# A nanobody against a bacterial DUF503 domain-containing protein

Target, the DUF503 domain-containing protein: MSVSFSEEMNAGICRIKLHLSESQSLKDKRRIVKSIISRLRSQYNISIAEVDDQDLWQLITLGIACVSNQNHHVDETLSKVMSFIAKNYPELEIVDQDVEILSAP

Starting nanobody (VHH): QVQLQESGGGLVQPGSSLRLSCAASGFLFGFLNMHWVRQAPGKGPEWVSIIRWTDGSTNYATSVKGRFSISRDNPSKTLYLQMNSLRPEDSAVYYCARGSPLRSVEELMNNPKYRGQGTQVTVSS

This is the structural model for those sequences.
């Protein structure tokens, strides 16, 4: 048999930068950040937090982590998160993101 | 780690065509806008084109509109620039860049995270 499997643990780490051009205050930004985090946590099996730029009222930097026993599920989850943000927060622009996927023994 | 690598430049005669490619990795390619920027020796950088990830819409600088075409292939994580009817004033190093145009062209050029190393295009008889 050319393939034998133990399930591999795969982790995905994503940093997303969002720009909120219409924000007029840090309070407006923080409300949106709390909404994004709450909704994403409830719909996807992810860890998520604002990880930088907390004092900037037009920039949001989110860190997202997810774990799966299937590598394509990590990619799918992160892609669904991006689509969710784009669809549900059209006032935000995704201005940067990077992704690392790790296969653990 | 984010990587962008341009290729396809060269020395061509006026009126020729070239197709530039940019191979991308280290980010979800289908979920960022992509750009081409160029810089001629002794001049400031010039934005050339954008393709948006949400609907595939495109825009071009007036100097290249009608002659250049930006496209992307998300499965292969590759950005393209088709350059037709090339002129001597198109001679420059061409860079692919990622992200929003919120950053100035100069800021993008000063940070390798947002652009590749470039590919030289020279249009000369």
């Amino acid at each position: 048999m050319s393939v034998s499997f133990s399930e591999e643990m795969n982790a995905g780490i994503c940093r997303i930068k969002l720009h909120l051009s219409e924000s007029q205050s840090l309070k407006d930004k923080r409300r949106i950040v709390k909404s994004i985090i709450s909704r994403l946590r409830s719909q996807y099996n992810i860890s998520i937090a604002e990880v930088d730029d907390q004092d900037l009222w037009q920039l949001i930097t989110l860190g997202i982590a997810c774990v799966s026993n299937q590598n394509h599920h990590v990619d799918e989850t992160l892609s669904k998160v991006m689509s969710f943000i784009a669809k549900n927060y059209p006032e935000l622009e995704i201005v940067d993101q990077d992704v690392e996927i790790l296969s653990a023994p | 780690q984010v990587q962008l690598q341009e290729s396809g430049g060269g020395l061509v005669q006026p009126g020729s065509s070239l197709r530039l490619s940019c191979a991308a990795s280290g980010f979800l390619f289908g979920f960022l806008n992509m750009h081409w920027v160029r810089q001629a020796p002794g001049k400031g950088p010039e934005w050339v084109s954008i393709i948006r990830w949400t609907d595939g819409s495109t825009n071009y600088a007036t100097s290249v509109k009608g002659r250049f075409s930006i496209s992307r292939d998300n499965p292969s994580k590759t950005l393209y620039l088709q350059m037709n009817s090339l002129r001597p004033e198109d001679s420059a190093v061409y860079y692919c860049a990622r992200g929003s145009p919120l950053r100035s062209v100069e800021e993008l050029m000063n940070n390798p995270k947002y652009r590749g190393q470039g590919t030289q295009v020279t249009v000369s008889s």

The site combines a helical face of the target, including Leu78, Ser79, Met82 and Ala86, with a strand running from Glu93 to Val99. Numbering is sequential along each chain and follows no antibody scheme. All structures and outcomes here are computed predictions, and none has been tested by experiment.

In the nanobody's CDR1, Leu28 spans helix and strand, Phe31 rests on the helix, and Gly26, Phe27 and Leu32 meet the strand. Trp53 of CDR2 lies against target Ala86. From CDR3, Arg98 and Lys113 form salt bridges with target Asp96 and Asp98 respectively, although Lys113 also sits near the like charge of target Arg15.

Each step modifies the running best, initially the starting design, and is compared with it. Substitutions carry forward only when they improve on it.

## Step 1: F27H+S100N

The pair F27H+S100N ranks worse than the starting design. Binder Phe27 originally leans on target Gln97, while Ser100 in CDR3 hydrogen-bonds to target Glu93 and touches Val95. The more polar histidine or the longer asparagine may disturb these fits, but the variant has no reliable pose, and neither can be blamed alone.

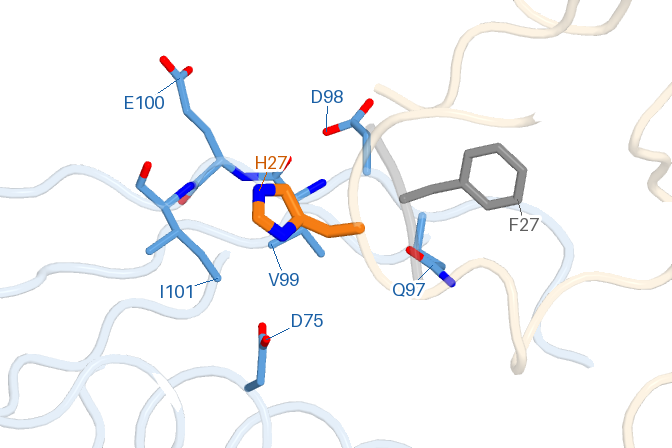
F27H laid onto the earlier pose near target Gln97 and Val99, with the old side chain gray, the new one orange and target residues blue. Here and below, any dashes link polar atoms that lie close in one sampled model; only those that persist from model to model count as bonds in the text.

## Step 2: G30E

G30E is predicted to destabilize the complex. Gly30 in CDR1 has no steady partner on the target and the variant's placement is uncertain, so contacts do not explain the result. The loop may depend on glycine's backbone freedom.

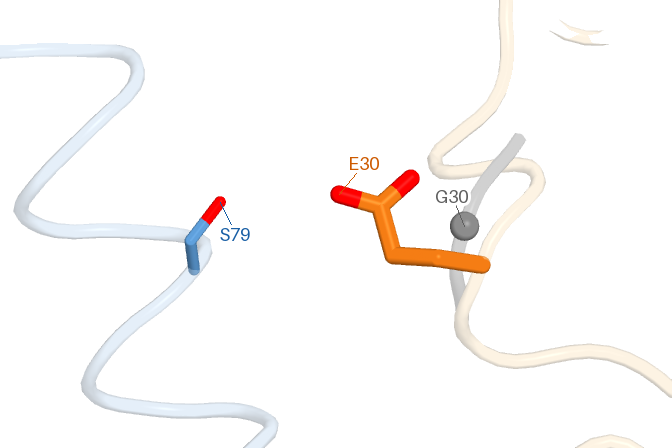
G30E, shown with target Ser79.

## Step 3: G26T

With G26T, the design scores far below the running best. Binder Gly26 makes a backbone-to-backbone hydrogen bond with target Val99. Threonine could in principle do the same, but its branched side chain restricts the backbone and may reshape CDR1. No dependable pose is available to confirm this.

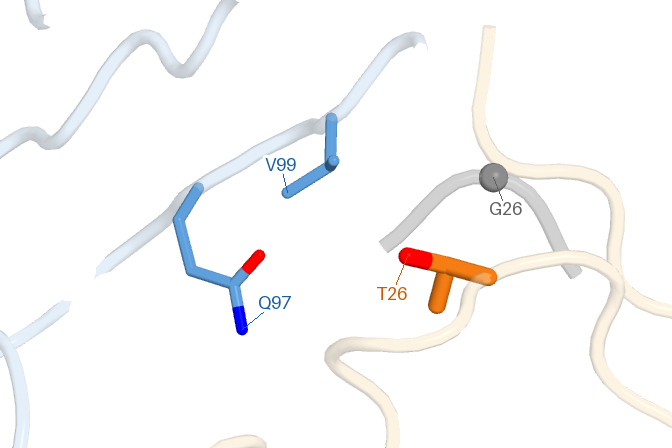
G26T laid onto the earlier pose beside target Gln97 and Val99.

## Step 4: G26E+F27L

G26E+F27L is computed to be strongly unfavorable. It replaces both the glycine bonded to target Val99 and the ring against target Gln97, and the new contacts cannot be assigned with confidence. Losing glycine would fit step 3 as a cause, though the leucine may contribute.

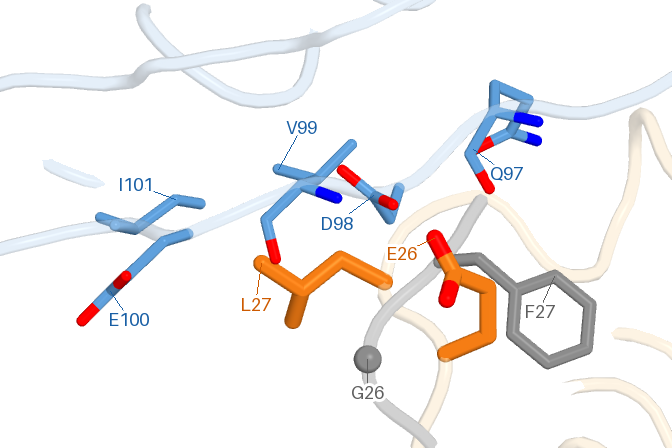
G26E+F27L overlaid on the earlier pose along target Gln97 to Ile101.

## Step 5: L32V

L32V leaves the design inferior by the score. Leu32 in CDR1 lies against target Asp96 and Gln97. Valine is also hydrophobic, but it is shorter and branches closer to the backbone, so it may fall short of the strand. Its actual position is unresolved.

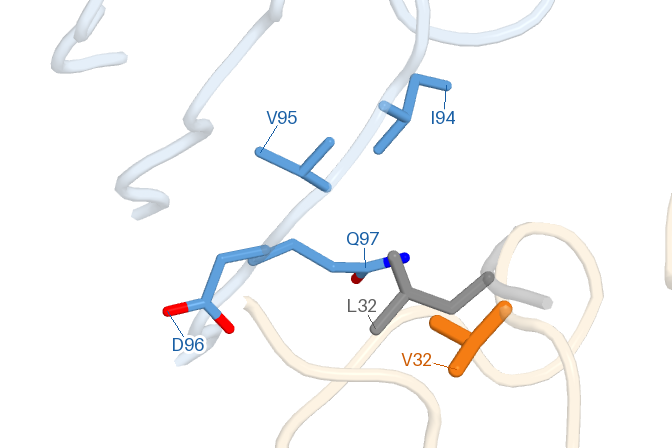
L32V beside target Ile94, Val95, Asp96 and Gln97.

## Step 6: L28F

L28F is predicted to stabilize the complex and gives a new running best. Phenylalanine keeps the leucine's contacts with target Leu78, Met82, Gln97 and Val99, retains the backbone hydrogen bond to Gln97, and also reaches Ser79. The larger ring probably fills this mostly hydrophobic space between helix and strand more completely.

Elsewhere, binder Phe31 trades target Ser79 for Ile94, and binder Trp53 gains a hydrogen bond to the Ile94 backbone. The bond from binder Gly26 to target Val99 disappears, suggesting that the cost of replacing Gly26 involves more than that bond.

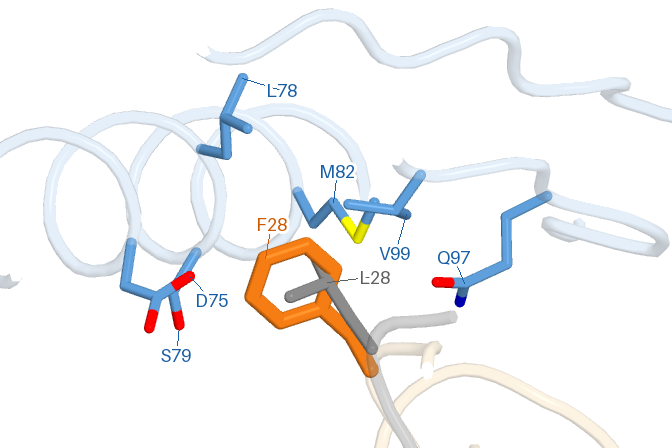
L28F among target Leu78, Ser79, Met82, Gln97 and Val99.

## Step 7: F27R

Made on the Phe28 design, F27R ranks far worse. The ring that rests on target Gln97 gives way to a flexible, charged chain, and the nanobody can no longer be placed reliably. Although the target has acidic residues nearby, ring packing or support for CDR1 seems to matter more here than complementary charge.

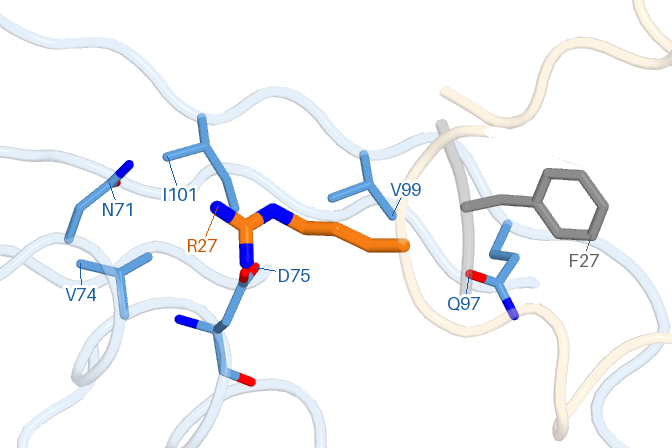
F27R laid onto the earlier pose near target Asp75, Gln97 and Val99.

## Step 8: F27T+F28Q

F27T+F28Q is predicted to destabilize the complex severely. The binder gives up the Phe27 ring at target Gln97 and the Phe28 ring among target Leu78, Met82 and Val99. Polar replacements probably suit this surface poorly, but no clear pose emerges and their effects cannot be separated.

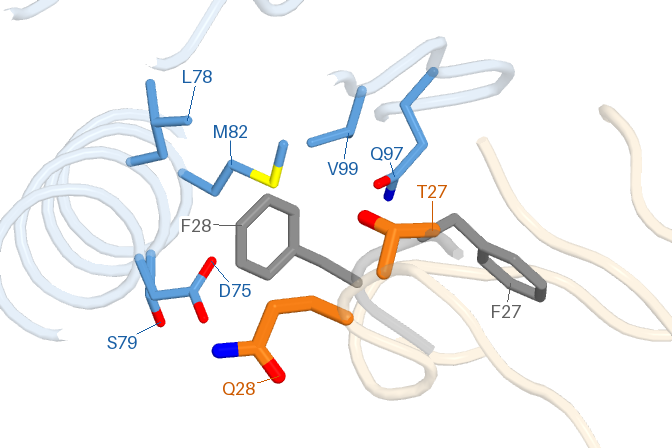
F27T+F28Q overlaid on the earlier pose with target Leu78, Met82, Gln97 and Val99.

## Step 9: F27H+N33Y

The F27H+N33Y variant is far inferior by the score. In the running best, Asn33 of CDR1 hydrogen-bonds to target Glu93, and tyrosine may be too bulky to preserve that geometry. The variant's pose is uncertain, however, and removing binder Phe27 from target Gln97 could also account for the decline.

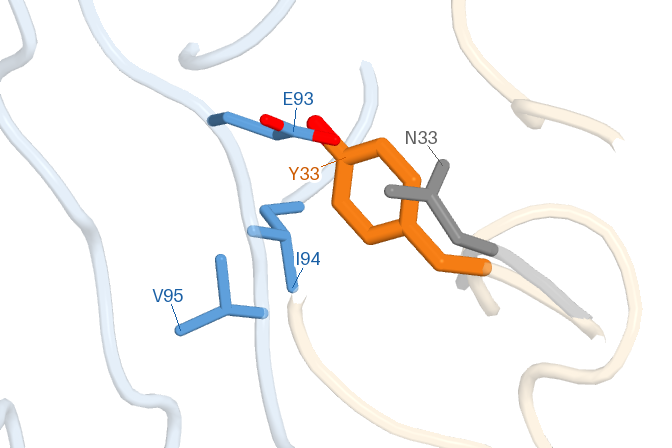
N33Y laid onto the earlier pose beside target Glu93, Ile94 and Val95.

## Step 10: F31S+N33R

F31S+N33R scores far below the running best. Binder Phe31 covers target Met82, Ser83 and Ile94, a patch too broad for serine. Arginine might in principle replace the hydrogen bond from binder Asn33 to target Glu93 with a salt bridge, but no trustworthy pose shows this, and either substitution could be harmful.

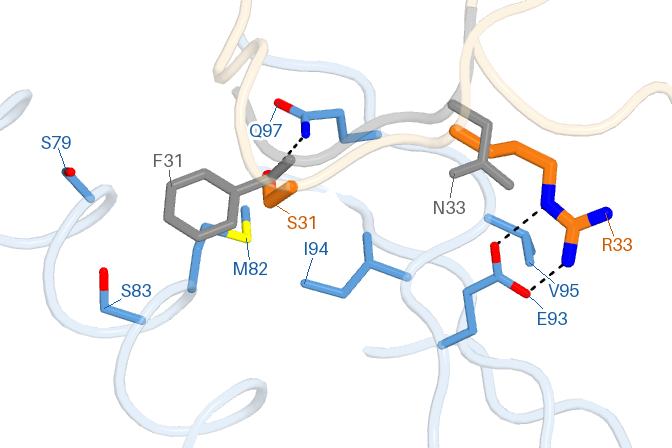
F31S+N33R with target Met82, Ser83, Glu93 and Ile94.

## Step 11: F31T+K113H

Together, F31T+K113H are computed to be highly unfavorable. A small polar residue again replaces the ring over target Met82 and Ile94. Binder Lys113, now paired with both target Asp96 and Asp98, becomes a shorter, mostly neutral histidine. With the new arrangement undetermined, lost packing and lost charge are both plausible causes.

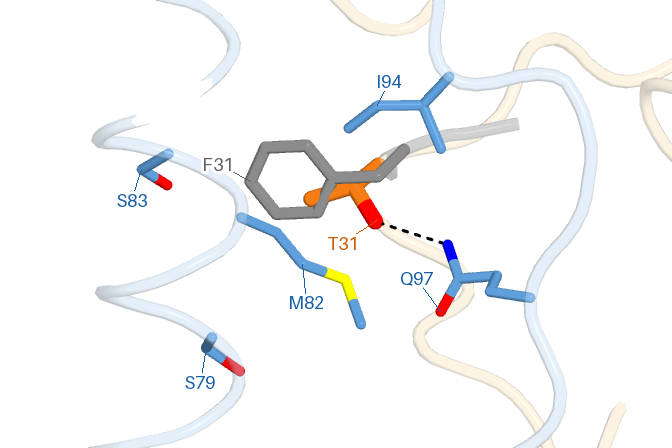
F31T near target Met82, Ser83 and Ile94.

## Step 12: Y114R

Y114R ranks worse than the running best. Tyr114 in CDR3 lies against target Asp96 and hydrogen-bonds to it, whereas arginine bonds to the backbone of target Val95 and forms no salt bridge.

Binder Ser100 gains hydrogen bonds to target Glu93 and the Val95 backbone. Against that, binder Lys113 loses its bridge to Asp96, and target Ile94 loses both its packing with binder Phe31 and its hydrogen bond from Trp53. These losses apparently outweigh the gains.

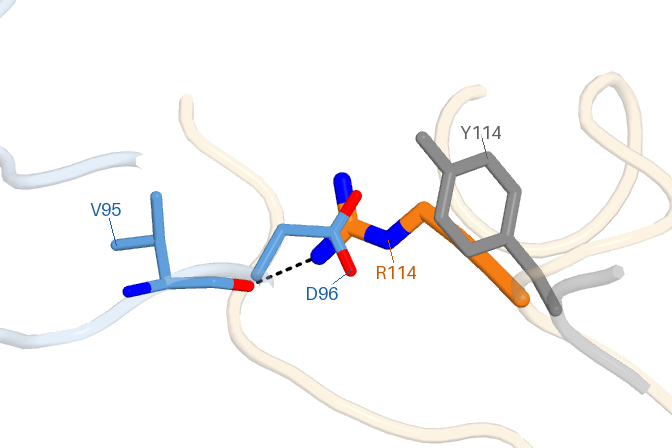
Y114R beside target Val95 and Asp96.

## Step 13: W53L

A large destabilization is predicted for W53L. Binder Trp53 touches target Ala86 and Ile94 and hydrogen-bonds to the Ile94 backbone. Leucine offers less surface and no side-chain donor, and either deficit could explain why the variant finds no convincing pose.

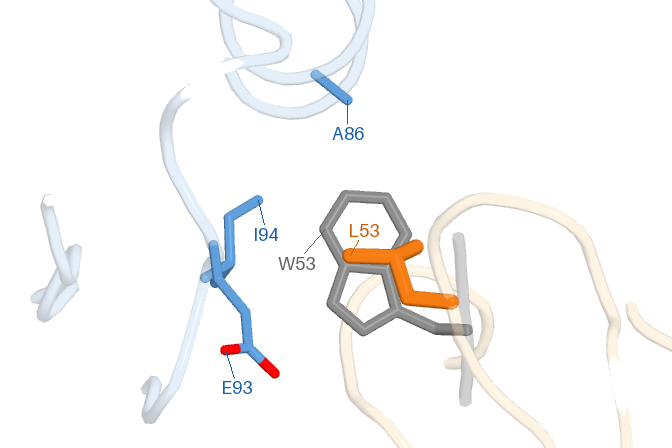
W53L with target Ala86, Glu93 and Ile94.

## Step 14: F28L+P112S

F28L+P112S scores below the running best, so Phe28 stays. The restored leucine no longer reaches target Ser79. Binder Gly26 regains its bond to target Val99 and binder Phe31 returns to Ser79, while Trp53 loses its bond to target Ile94. CDR3 position 112 makes no lasting contact as proline or serine. This near reversal of step 6 points to the leucine as the likelier cause.

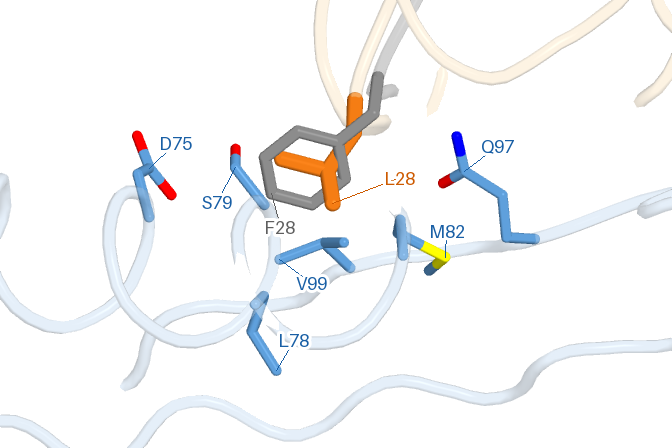
F28L among target Leu78, Ser79, Met82, Gln97 and Val99.

## Step 15: R103F+P112S

R103F+P112S is computed to be favorable, and both substitutions carry forward. In CDR3, Arg103 has no steady target contact, and Phe103 only grazes target Val95 and Asp96. Position 112 still has no regular partner. Such light contact does little to explain the gain. A change in loop shape or flexibility is possible, and neither substitution can take sole credit.

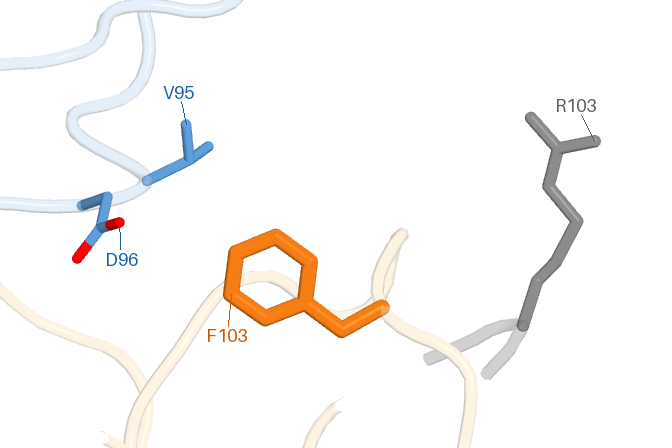
R103F near target Val95 and Asp96, with the old binder laid onto the new pose.

## Step 16: T54H+L102S

Adding T54H+L102S makes the design rank far worse. Thr54 in CDR2 just brushes target Glu93, while Leu102 in CDR3 rests against His19 on a target strand. Serine may forfeit that packing, or the larger histidine may crowd its surroundings. The predicted pose is too uncertain to tell.

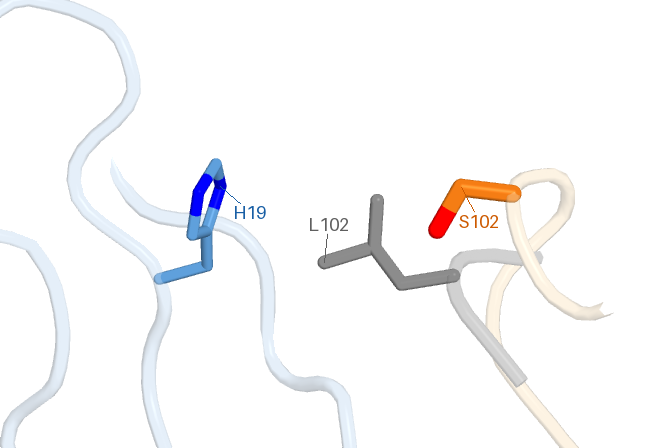
L102S beside target His19.

## Step 17: W53Y

W53Y is superior by the score and is kept. Tyrosine retains the contact with target Ile94 and the hydrogen bond to its backbone. It gives up tryptophan's contacts with target Ala86 and Glu93, and binder Phe31 now reaches Ala86. Read alongside W53L, this suggests that the position suits an aromatic ring bearing a donor, with the smaller ring perhaps leaving Phe31 more room.

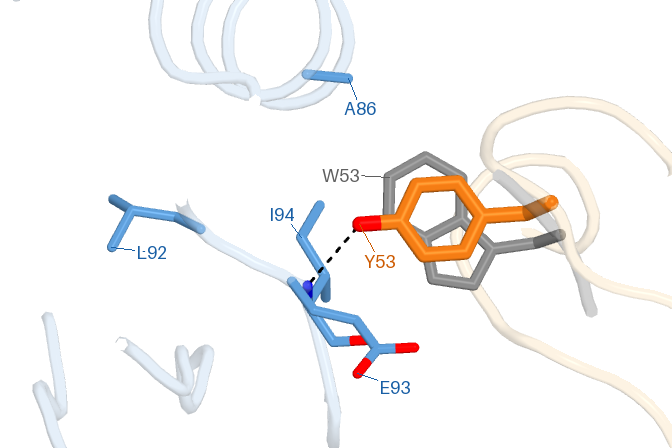
W53Y with target Ala86, Leu92, Glu93 and Ile94.

## The final design: L28F+W53Y+R103F+P112S

The best design overall carries L28F+W53Y+R103F+P112S. It ranks far better than the start, and its interface is predicted with confidence.

Final nanobody: QVQLQESGGGLVQPGSSLRLSCAASGFFFGFLNMHWVRQAPGKGPEWVSIIRYTDGSTNYATSVKGRFSISRDNPSKTLYLQMNSLRPEDSAVYYCARGSPLFSVEELMNNSKYRGQGTQVTVSS

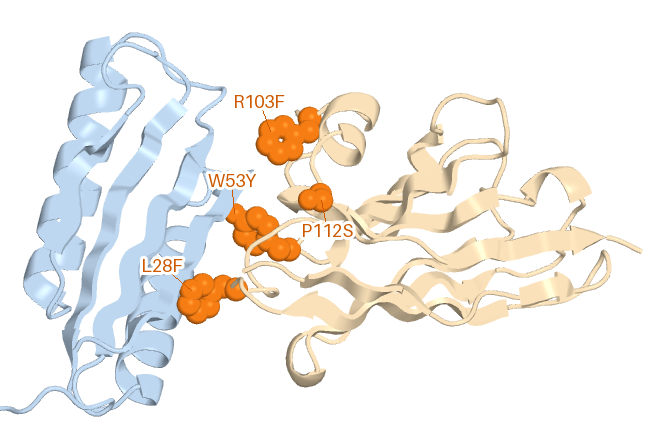
The whole final complex, with the target pale blue, the binder pale orange and the side chains that differ from the start as orange spheres.

## What this target wants from a binder

The predictions favor large hydrophobic side chains where the target's helix meets its strand. Binder Phe28 sits among target Leu78, Met82 and Val99, binder Phe31 covers target Met82, Ser83, Ala86 and Ile94, and binder Leu32 follows the strand from Ile94 to Gln97. At binder position 53, they favor an aromatic residue that can hydrogen-bond to the target's Ile94 backbone, with tyrosine ahead of tryptophan.

Polar partners line the acidic strand. Binder Asn33 bonds to target Glu93, binder Arg98 and Tyr114 engage target Asp96, and binder Lys113 bridges target Asp96 and Asp98. Of these, only Tyr114 is tested alone. Support for binder Leu102, Phe103 and Ser112 likewise rests on paired substitutions.

The predictions argue against replacing binder Gly26 or Gly30, shortening Leu32, or exchanging the CDR1 phenylalanines for polar or charged residues. They also caution against adding positive charge simply because the site is acidic, since arginine at binder position 27 or 114 ranks worse than the aromatic residue it replaces.